Nanobody swaps against a Flavobacterium nuclear transport factor 2 family protein

The target was a nuclear transport factor 2 family protein from an unclassified Flavobacterium.

Target sequence, possibly one domain of the protein: MNIKNKQLIKDVFTQVVESTVVDEKIIADFFHPKYQQNVDGVQLDYSGFIQHMKAQKGIISNITVNFRNIVAEDELVFTNHDVIVTKNDGTIIKIHVLGEFRIAEGKIISCDELTRLEQGAPEDHNIGSMTE

Starting nanobody, numbered sequentially along the chain: QVQLQESGGGLVQAGGSLRLSCAASGRTFDTGTMGWFRQAPGKEREFVAAVFLIDGDAYYADSVKGRFTISRDNAKNTVFLQMNSLKPEDTAVYYCAGAPPIFISLREGYFDYWGKGTQVTVSS

Here is the predicted structure of the unmutated complex.
């Protein structure tokens, strides 16, 4: 169960979060219809999550997720990960996230996240100076 | 680019009401977040209220719950803050802010667009 649940969360990040399109069939394979999300105290249900992802994917060109740690016990998976977002205008945003995921019936039924926005885009300062 | 312009600030006695407006020019915000922050002299800027444009859900700081109401007019790209039962501690510069729909957090750092602010002064 723990190995399967950790792999489910890794696959969700690859196939849903890092995807450049919102594929509702793939999302339905991973997310329970009763899904509830809490990010820094803001709550969304399944339909709100879908709407948010559609809006998000319209203004970003890339998302990359890097796990620092991922652990599982029973129906819970905890992540410590970084999210790097590139907007369509070239802006880069870096977020550090601690996440709690609950799995029911082989699908994610809840997510509770705390985030910290990192200051300063990951740009090489010498490269920028040399090209300007 | 998006430009935000606040209006409706002023001087009011404690217990009174004010309505702030924030007009967005340029692009229409139809899927992000619009909100209000405030900064009293010598204090850090703090969250007041926000509305998610995709579904209209509103969120409030504990200090203003029950007294302030955020609303929007989609046709005019305008967000309002109705402030009732005002107290001297509500005295601050009020800033309208906007966030694109990248993240749903209401922390100040996620807001990319800021107005110049409007002064609200509540006298005893």
């Amino acid at each position: 169960m723990n190995i399967k649940n950790k792999q489910l969360i890794k696959d969700v990040f690859t196939q849903v979060v890092e995807s450049t399109v919102v594929d509702e069939k793939i999302i339905a394979d991973f997310f329970h219809p009763k899904y509830q999300q809490n990010v820094d105290g803001v709550q969304l249900d399944y339909s709100g999550f879908i709407q948010h992802m559609k809006a998000q994917k319209g203004i970003i060109s890339n998302i990359t997720v890097n796990f620092r740690n991922i652990v599982a016990e029973d129906e819970l998976v905890f992540t410590n990960h970084d999210v790097i977002v590139t907007k369509n205008d070239g802006t880069i945003i870096k977020i550090h996230v601690l996440g709690e995921f609950r799995i029911a019936e082989g699908k994610i039924i809840s997510c509770d996240e705390l985030t910290r926005l990192e200051q300063g885009a990951p740009e090489d300062h010498n490269i920028g100076s040399m090209t300007e | 680019q998006v430009q935000l312009q606040e209006s409706g600030g002023g001087l009011v006695q404690a217990g009174g009401s004010l309505r702030l407006s924030c007009a967005a020019s340029g692009r229409t915000f139809d899927t992000g977040t619009m909100g209000w922050f405030r900064q009293a002299p010598g204090k850090e800027r703090e969250f007041v209220a926000a509305v998610f444009l995709i579904d209209g859900d509103a969120y409030y700081a504990d200090s203003v719950k029950g007294r302030f109401t955020i609303s929007r007019d989609n046709a005019k790209n305008t967000v309002f803050l109705q402030m009732n039962s005002l107290k001297p501690e509500d005295t601050a510069v009020y800033y309208c802010a906007g966030a694109p729909p990248i993240f749903i957090s209401l922390r100040e750092g996620y807001f990319d667009y800021w107005g110049k602010g409007t002064q609200v002064t509540v006298s005893s």

All structures were predicted, and every effect on binding was judged from those models rather than measured.

Step 1. L106->W in CDR3 gave a predicted loss and was dropped. Leucine had rested against target V42. Tryptophan kept that contact, spread onto target D40 and G41, and hydrogen-bonded to the D40 backbone, but binder F103 came away from target I93. The larger ring may have bought its new contacts at the expense of the rest of the loop.

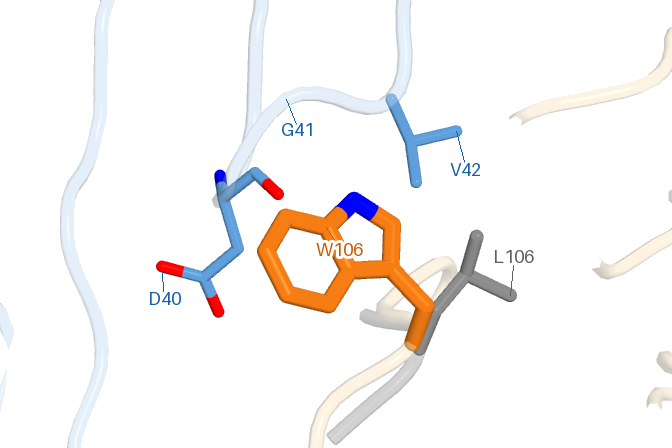
L106->W beside target D40, G41 and V42, with the old side chain gray, the new one orange and target residues blue. The close-ups each come from a single predicted structure, whose polar contacts are dashed; the discussion ignores those that don't recur across predictions.

Step 2. The CDR3 swap P100->I also brought a predicted loss against the starting design. Proline had only grazed target I59 and K87, whereas isoleucine packed against I59. Its binder neighbour P101, however, lost target A55 and I59, and binder F103 traded target V85 for V83 and T115. The branched side chain seemed to displace contacts already in place.

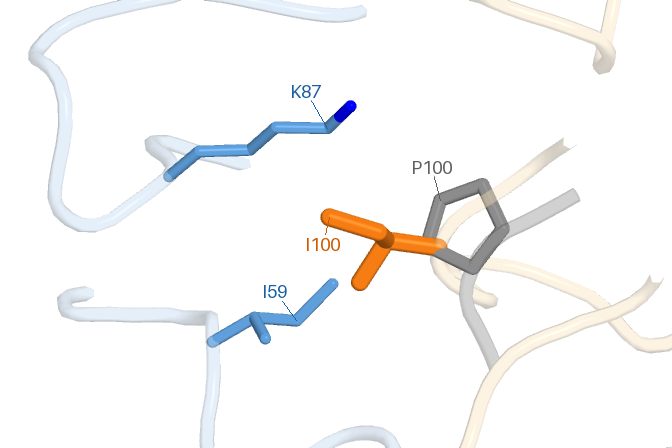
P100->I beside target I59 and K87.

Step 3. With P100->D, predicted binding was about unchanged, so the starting design remained the current lead. Aspartate touched target I59 and formed a salt bridge with target K87 without costing contacts elsewhere. Proline was thus replaceable here, though the new charge pair perhaps only repaid the cost of shedding water.

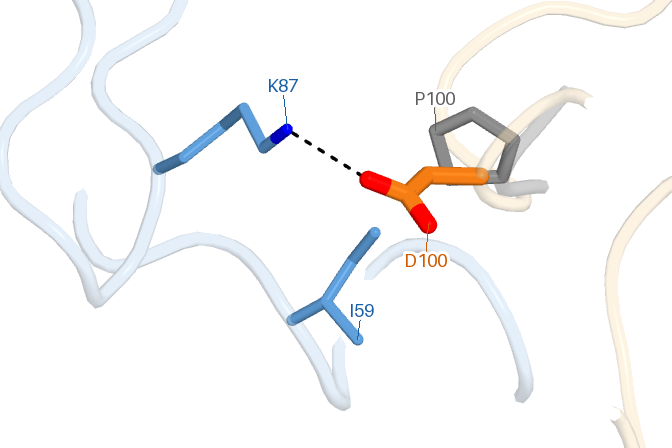
P100->D near target I59 and K87.

Step 4. P101->V in CDR3 caused a large predicted loss. Proline had lain against A55 and I59 on a target helix, and the valine variant could not be placed reliably on the target. Valine is similarly small and nonpolar, so the ring's shape or its restraint on the backbone probably mattered. Proline stayed.

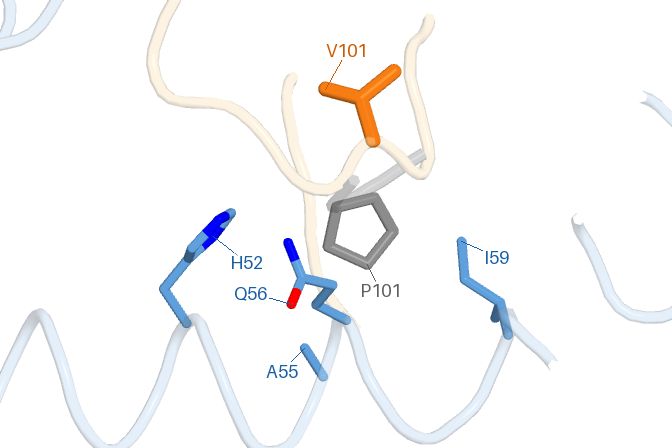
P101->V laid onto the earlier design's pose, with target H52, A55, Q56 and I59.

Step 5. A large predicted loss followed Y59->L in CDR2, and the swap was discarded. Tyrosine had contacted target V42 and hydrogen-bonded to the backbone of target Q43. Leucine yielded no dependable model of the complex, leaving it unclear whether the missing tyrosine or leucine's own shape was responsible.

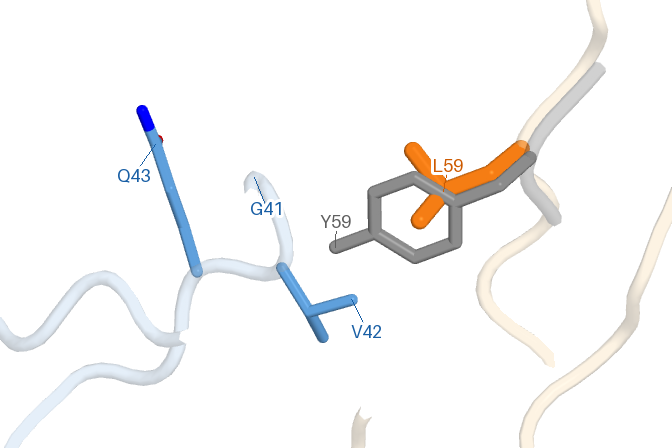
Y59->L beside target G41, V42 and Q43.

Step 6. P101->D produced a large predicted loss and was set aside. Where proline had met target A55 and I59, the variant had no trustworthy binding arrangement. A charge would suit that nonpolar patch poorly, but since valine had also failed, removal of the proline was the simpler explanation.

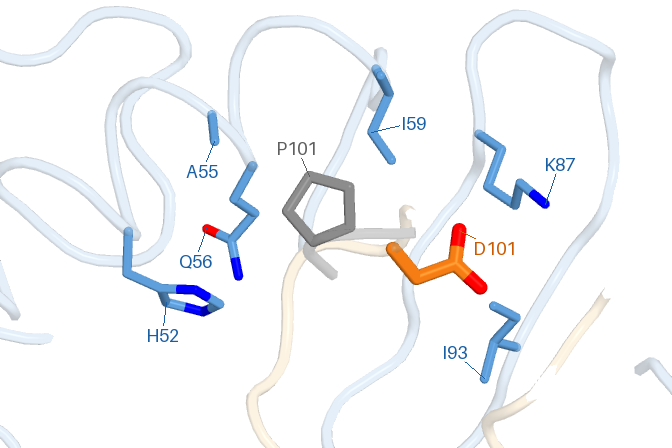
P101->D overlaid on the earlier design's pose, near target A55, Q56, I59 and K87.

Step 7. F29->S in CDR1 gave a predicted gain and became the current lead. Phenylalanine had made no consistent target contact, and serine only brushed target I59. Elsewhere, binder F52 gained target H52, while binder T31 and F103 lost target A55 and V85, respectively. Removing the bulky ring may have let the nanobody settle differently, so the benefit looked indirect.

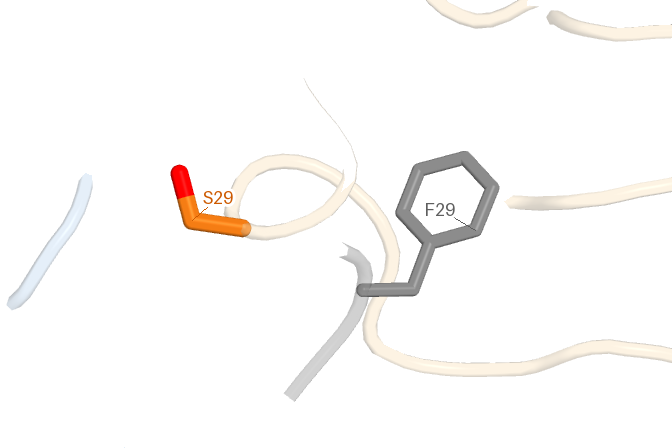
F29->S with the old binder laid onto the new pose and no target residue close enough to draw.

Step 8. L106->I led to a large predicted loss, so the current lead kept leucine. Both isomers packed against target V42, but with isoleucine, binder R107 lost its hydrogen bond to the backbone of target T115. Branching nearer the backbone may have distorted CDR3, although this small change in contacts hardly explained so large a loss. Together with the tryptophan result, it suggested a site sensitive to shape.

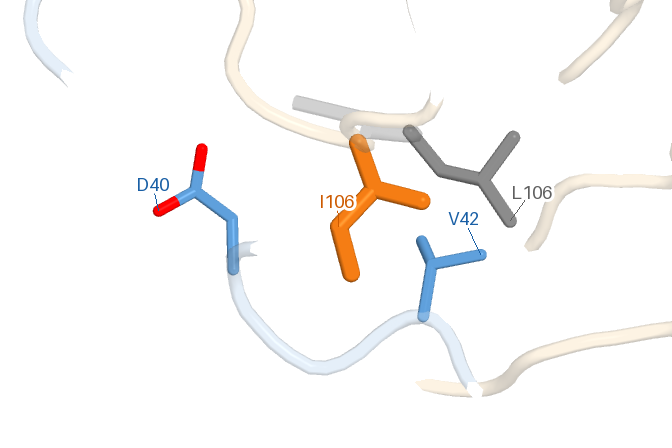
L106->I beside target D40 and V42.

Step 9. A predicted gain came from T31->I in CDR1, which was carried forward with F29->S. Neither threonine nor isoleucine held a steady contact with the target. Instead, binder D30 gained a salt bridge with target K87, and binder Y110 gained a hydrogen bond to the backbone of target L117, while binder I104 left target H52. The swap plausibly shifted the loops enough to align these polar partners.

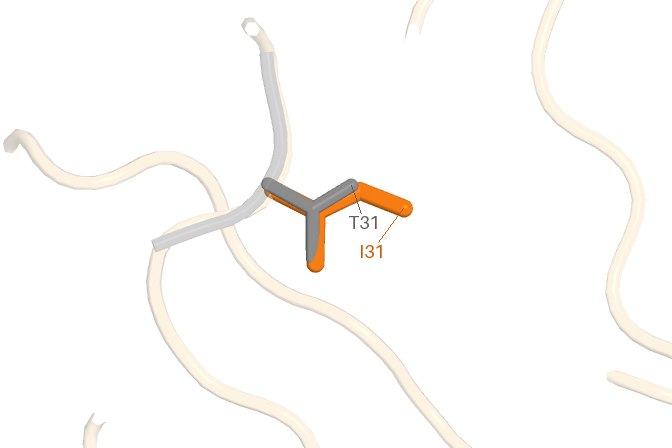
T31->I, with no target residue near enough to be shown.

Step 10. D112->F in CDR3 delivered a predicted gain and joined the current lead. Aspartate had paired with target K87 in the starting design, but by now had no stable partner on the target. Phenylalanine lay against target L117, G120, A121 and P122, a strand residue and the loop beyond it. An aromatic ring suits such a largely nonpolar surface, and covering it probably supplied the gain.

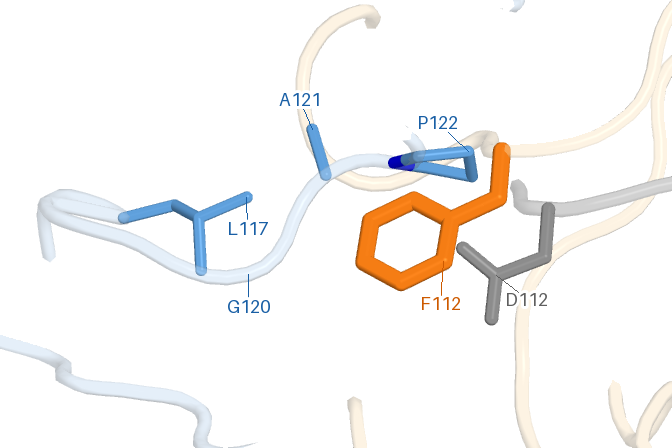
D112->F beside target L117, G120, A121 and P122.

Step 11. The CDR3 swap Y110->D resulted in a large predicted loss and was rejected. Tyrosine had hydrogen-bonded to target T115 and the backbone of target L117, while also packing against L117. The aspartate variant could not be positioned with confidence. Its short, charged side chain presumably supplied neither the ring's surface nor the hydroxyl's reach.

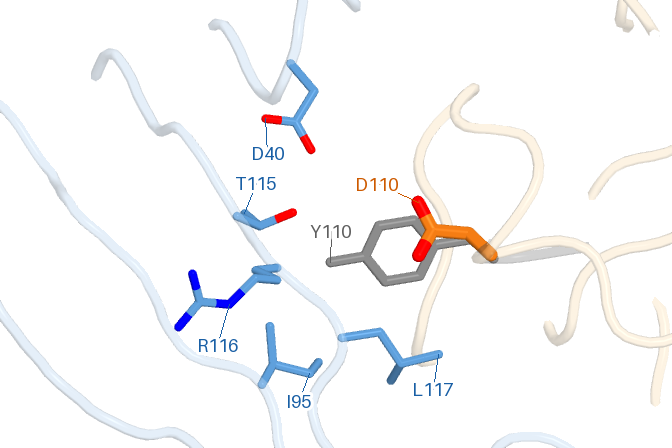
Y110->D laid onto the earlier design's pose, with target D40, I95, T115, R116 and L117.

Step 12. Y110->N likewise gave a large predicted loss, and tyrosine was retained. Asparagine made only glancing contact with target T115 and L117, without the earlier hydrogen bonds or packing. Because a neutral residue failed too, charge alone was unlikely to explain the aspartate result. The position appeared to need tyrosine's length and bulk.

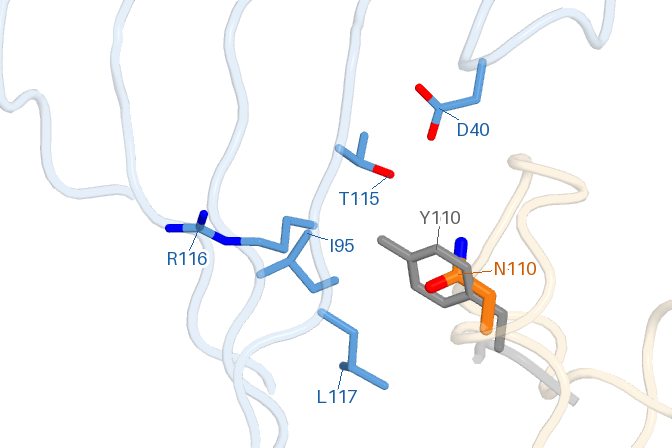
Y110->N near target D40, I95, T115, R116 and L117.

Step 13. I104->P in CDR3 left predicted binding about level and was not adopted. Isoleucine had touched target V39, V42 and L44, and proline exchanged the V42 contact for target H52. Binder I102 moved from target I59 and I60 to I93, binder F103 from target I93 to T115, and binder Y110 picked up target I95. These changes in packing apparently balanced out.

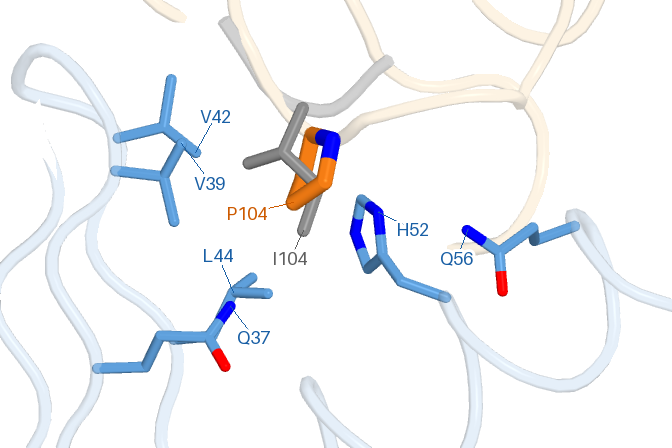
I104->P among target V39, V42, L44 and H52.

Step 14. Little predicted change came from R107->Y in CDR3, so arginine stayed. Tyrosine still leaned on target D40, but lacked arginine's salt bridge to it and the hydrogen bond to the backbone of target T115. Binder F112 meanwhile gained target I93. Either packing compensated, or those polar links contributed little, which cast doubt on the lost hydrogen bond as the cause in step 8.

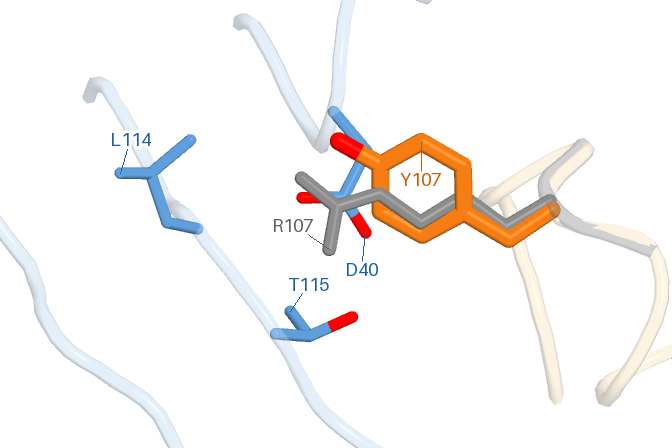
R107->Y beside target D40, L114 and T115.

Step 15. I102->D in CDR3 brought a large predicted loss and was dropped. Isoleucine had nestled against target I59, I60 and K87. Aspartate kept the backbone hydrogen bond to target Q56 and added a salt bridge with K87, but lost I60. Binder P101 also lost target A55, while binder I104 regained target H52. Placing a carboxylate beside two isoleucines probably cost more than the salt bridge returned.

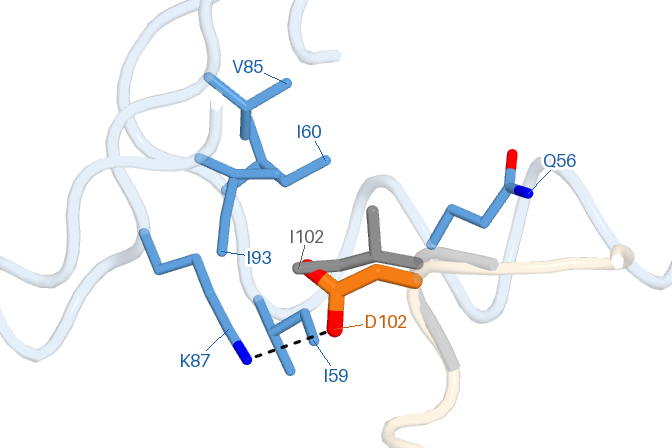
I102->D among target Q56, I59, I60 and K87.

Step 16. For F112->R, the outcome was a large predicted loss, leaving the current lead unchanged. Phenylalanine had covered target L117, G120, A121 and P122, whereas arginine found no lasting contact. Neither an acidic nor a basic residue had engaged this patch, which supported nonpolar packing as the reason phenylalanine helped.

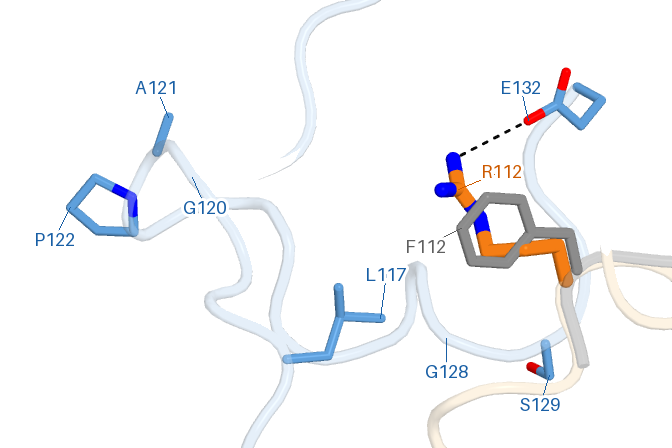
F112->R near target L117, G120, A121, P122 and E132.

Step 17. Y59->I made no clear difference to predicted binding and was not carried forward. Isoleucine held the contact with target V42 but gave up the hydrogen bond to the backbone of target Q43. Binder I54 gained target A55 and binder I104 gained target H52, while binder D55 lost its hydrogen bond to that histidine. Tyrosine's ring and hydroxyl therefore seemed dispensable, and the contacts did not explain why leucine had fared so much worse.

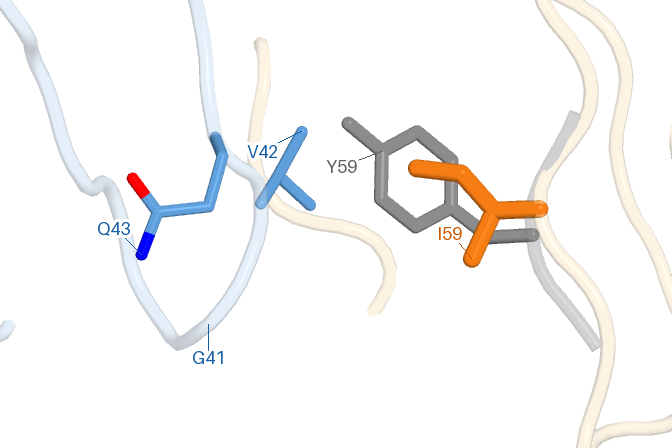
Y59->I beside target G41, V42 and Q43.

The best design overall was F29->S + T31->I + D112->F, which showed a large predicted gain over the start and a confidently modelled interface.

Final sequence: QVQLQESGGGLVQAGGSLRLSCAASGRTSDIGTMGWFRQAPGKEREFVAAVFLIDGDAYYADSVKGRFTISRDNAKNTVFLQMNSLKPEDTAVYYCAGAPPIFISLREGYFFYWGKGTQVTVSS

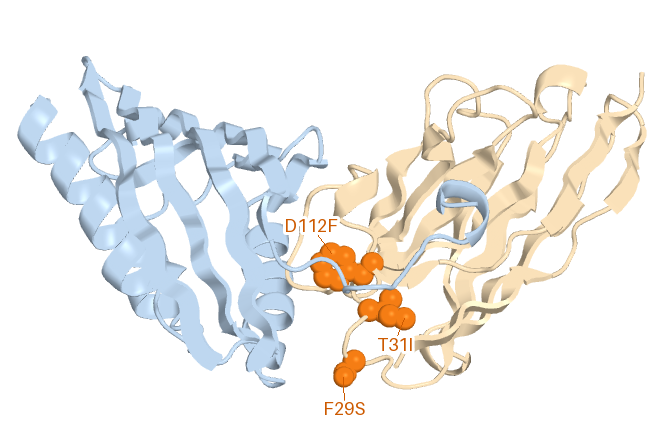
The whole final complex, with the target pale blue, the binder pale orange and the side chains changed from the start as orange spheres.

The predictions favored a binder that covered the target's nonpolar surfaces mainly through CDR3. The best-supported binder residues were proline at 101 against the target helix, hydrophobic isoleucine at 102 beside target I59 and I60, leucine at 106 on target V42, tyrosine at 110 reaching target T115 and L117, and phenylalanine at 112 over the target's L117 to P122 patch. In CDR1, a small serine at 29 and an isoleucine at 31 helped, apparently indirectly. Binder F103 packing and salt bridges from binder R27 and D30 to target D89 and K87 also featured in the final model, but were not tested by swaps.

There was room for aspartate at binder position 100, proline at 104, tyrosine at 107 or isoleucine at 59, each without a clear predicted gain. The models argued against replacing binder P101, placing charges at 102 or 112, shortening 110, or enlarging 106 to tryptophan. Hydrophobicity alone was no safeguard, since leucine at 59 and isoleucine at 100 or 106 all weakened predicted binding. Above all, the predictions favored side chains shaped to preserve the existing packing over hydrogen bonds or salt bridges added at its expense.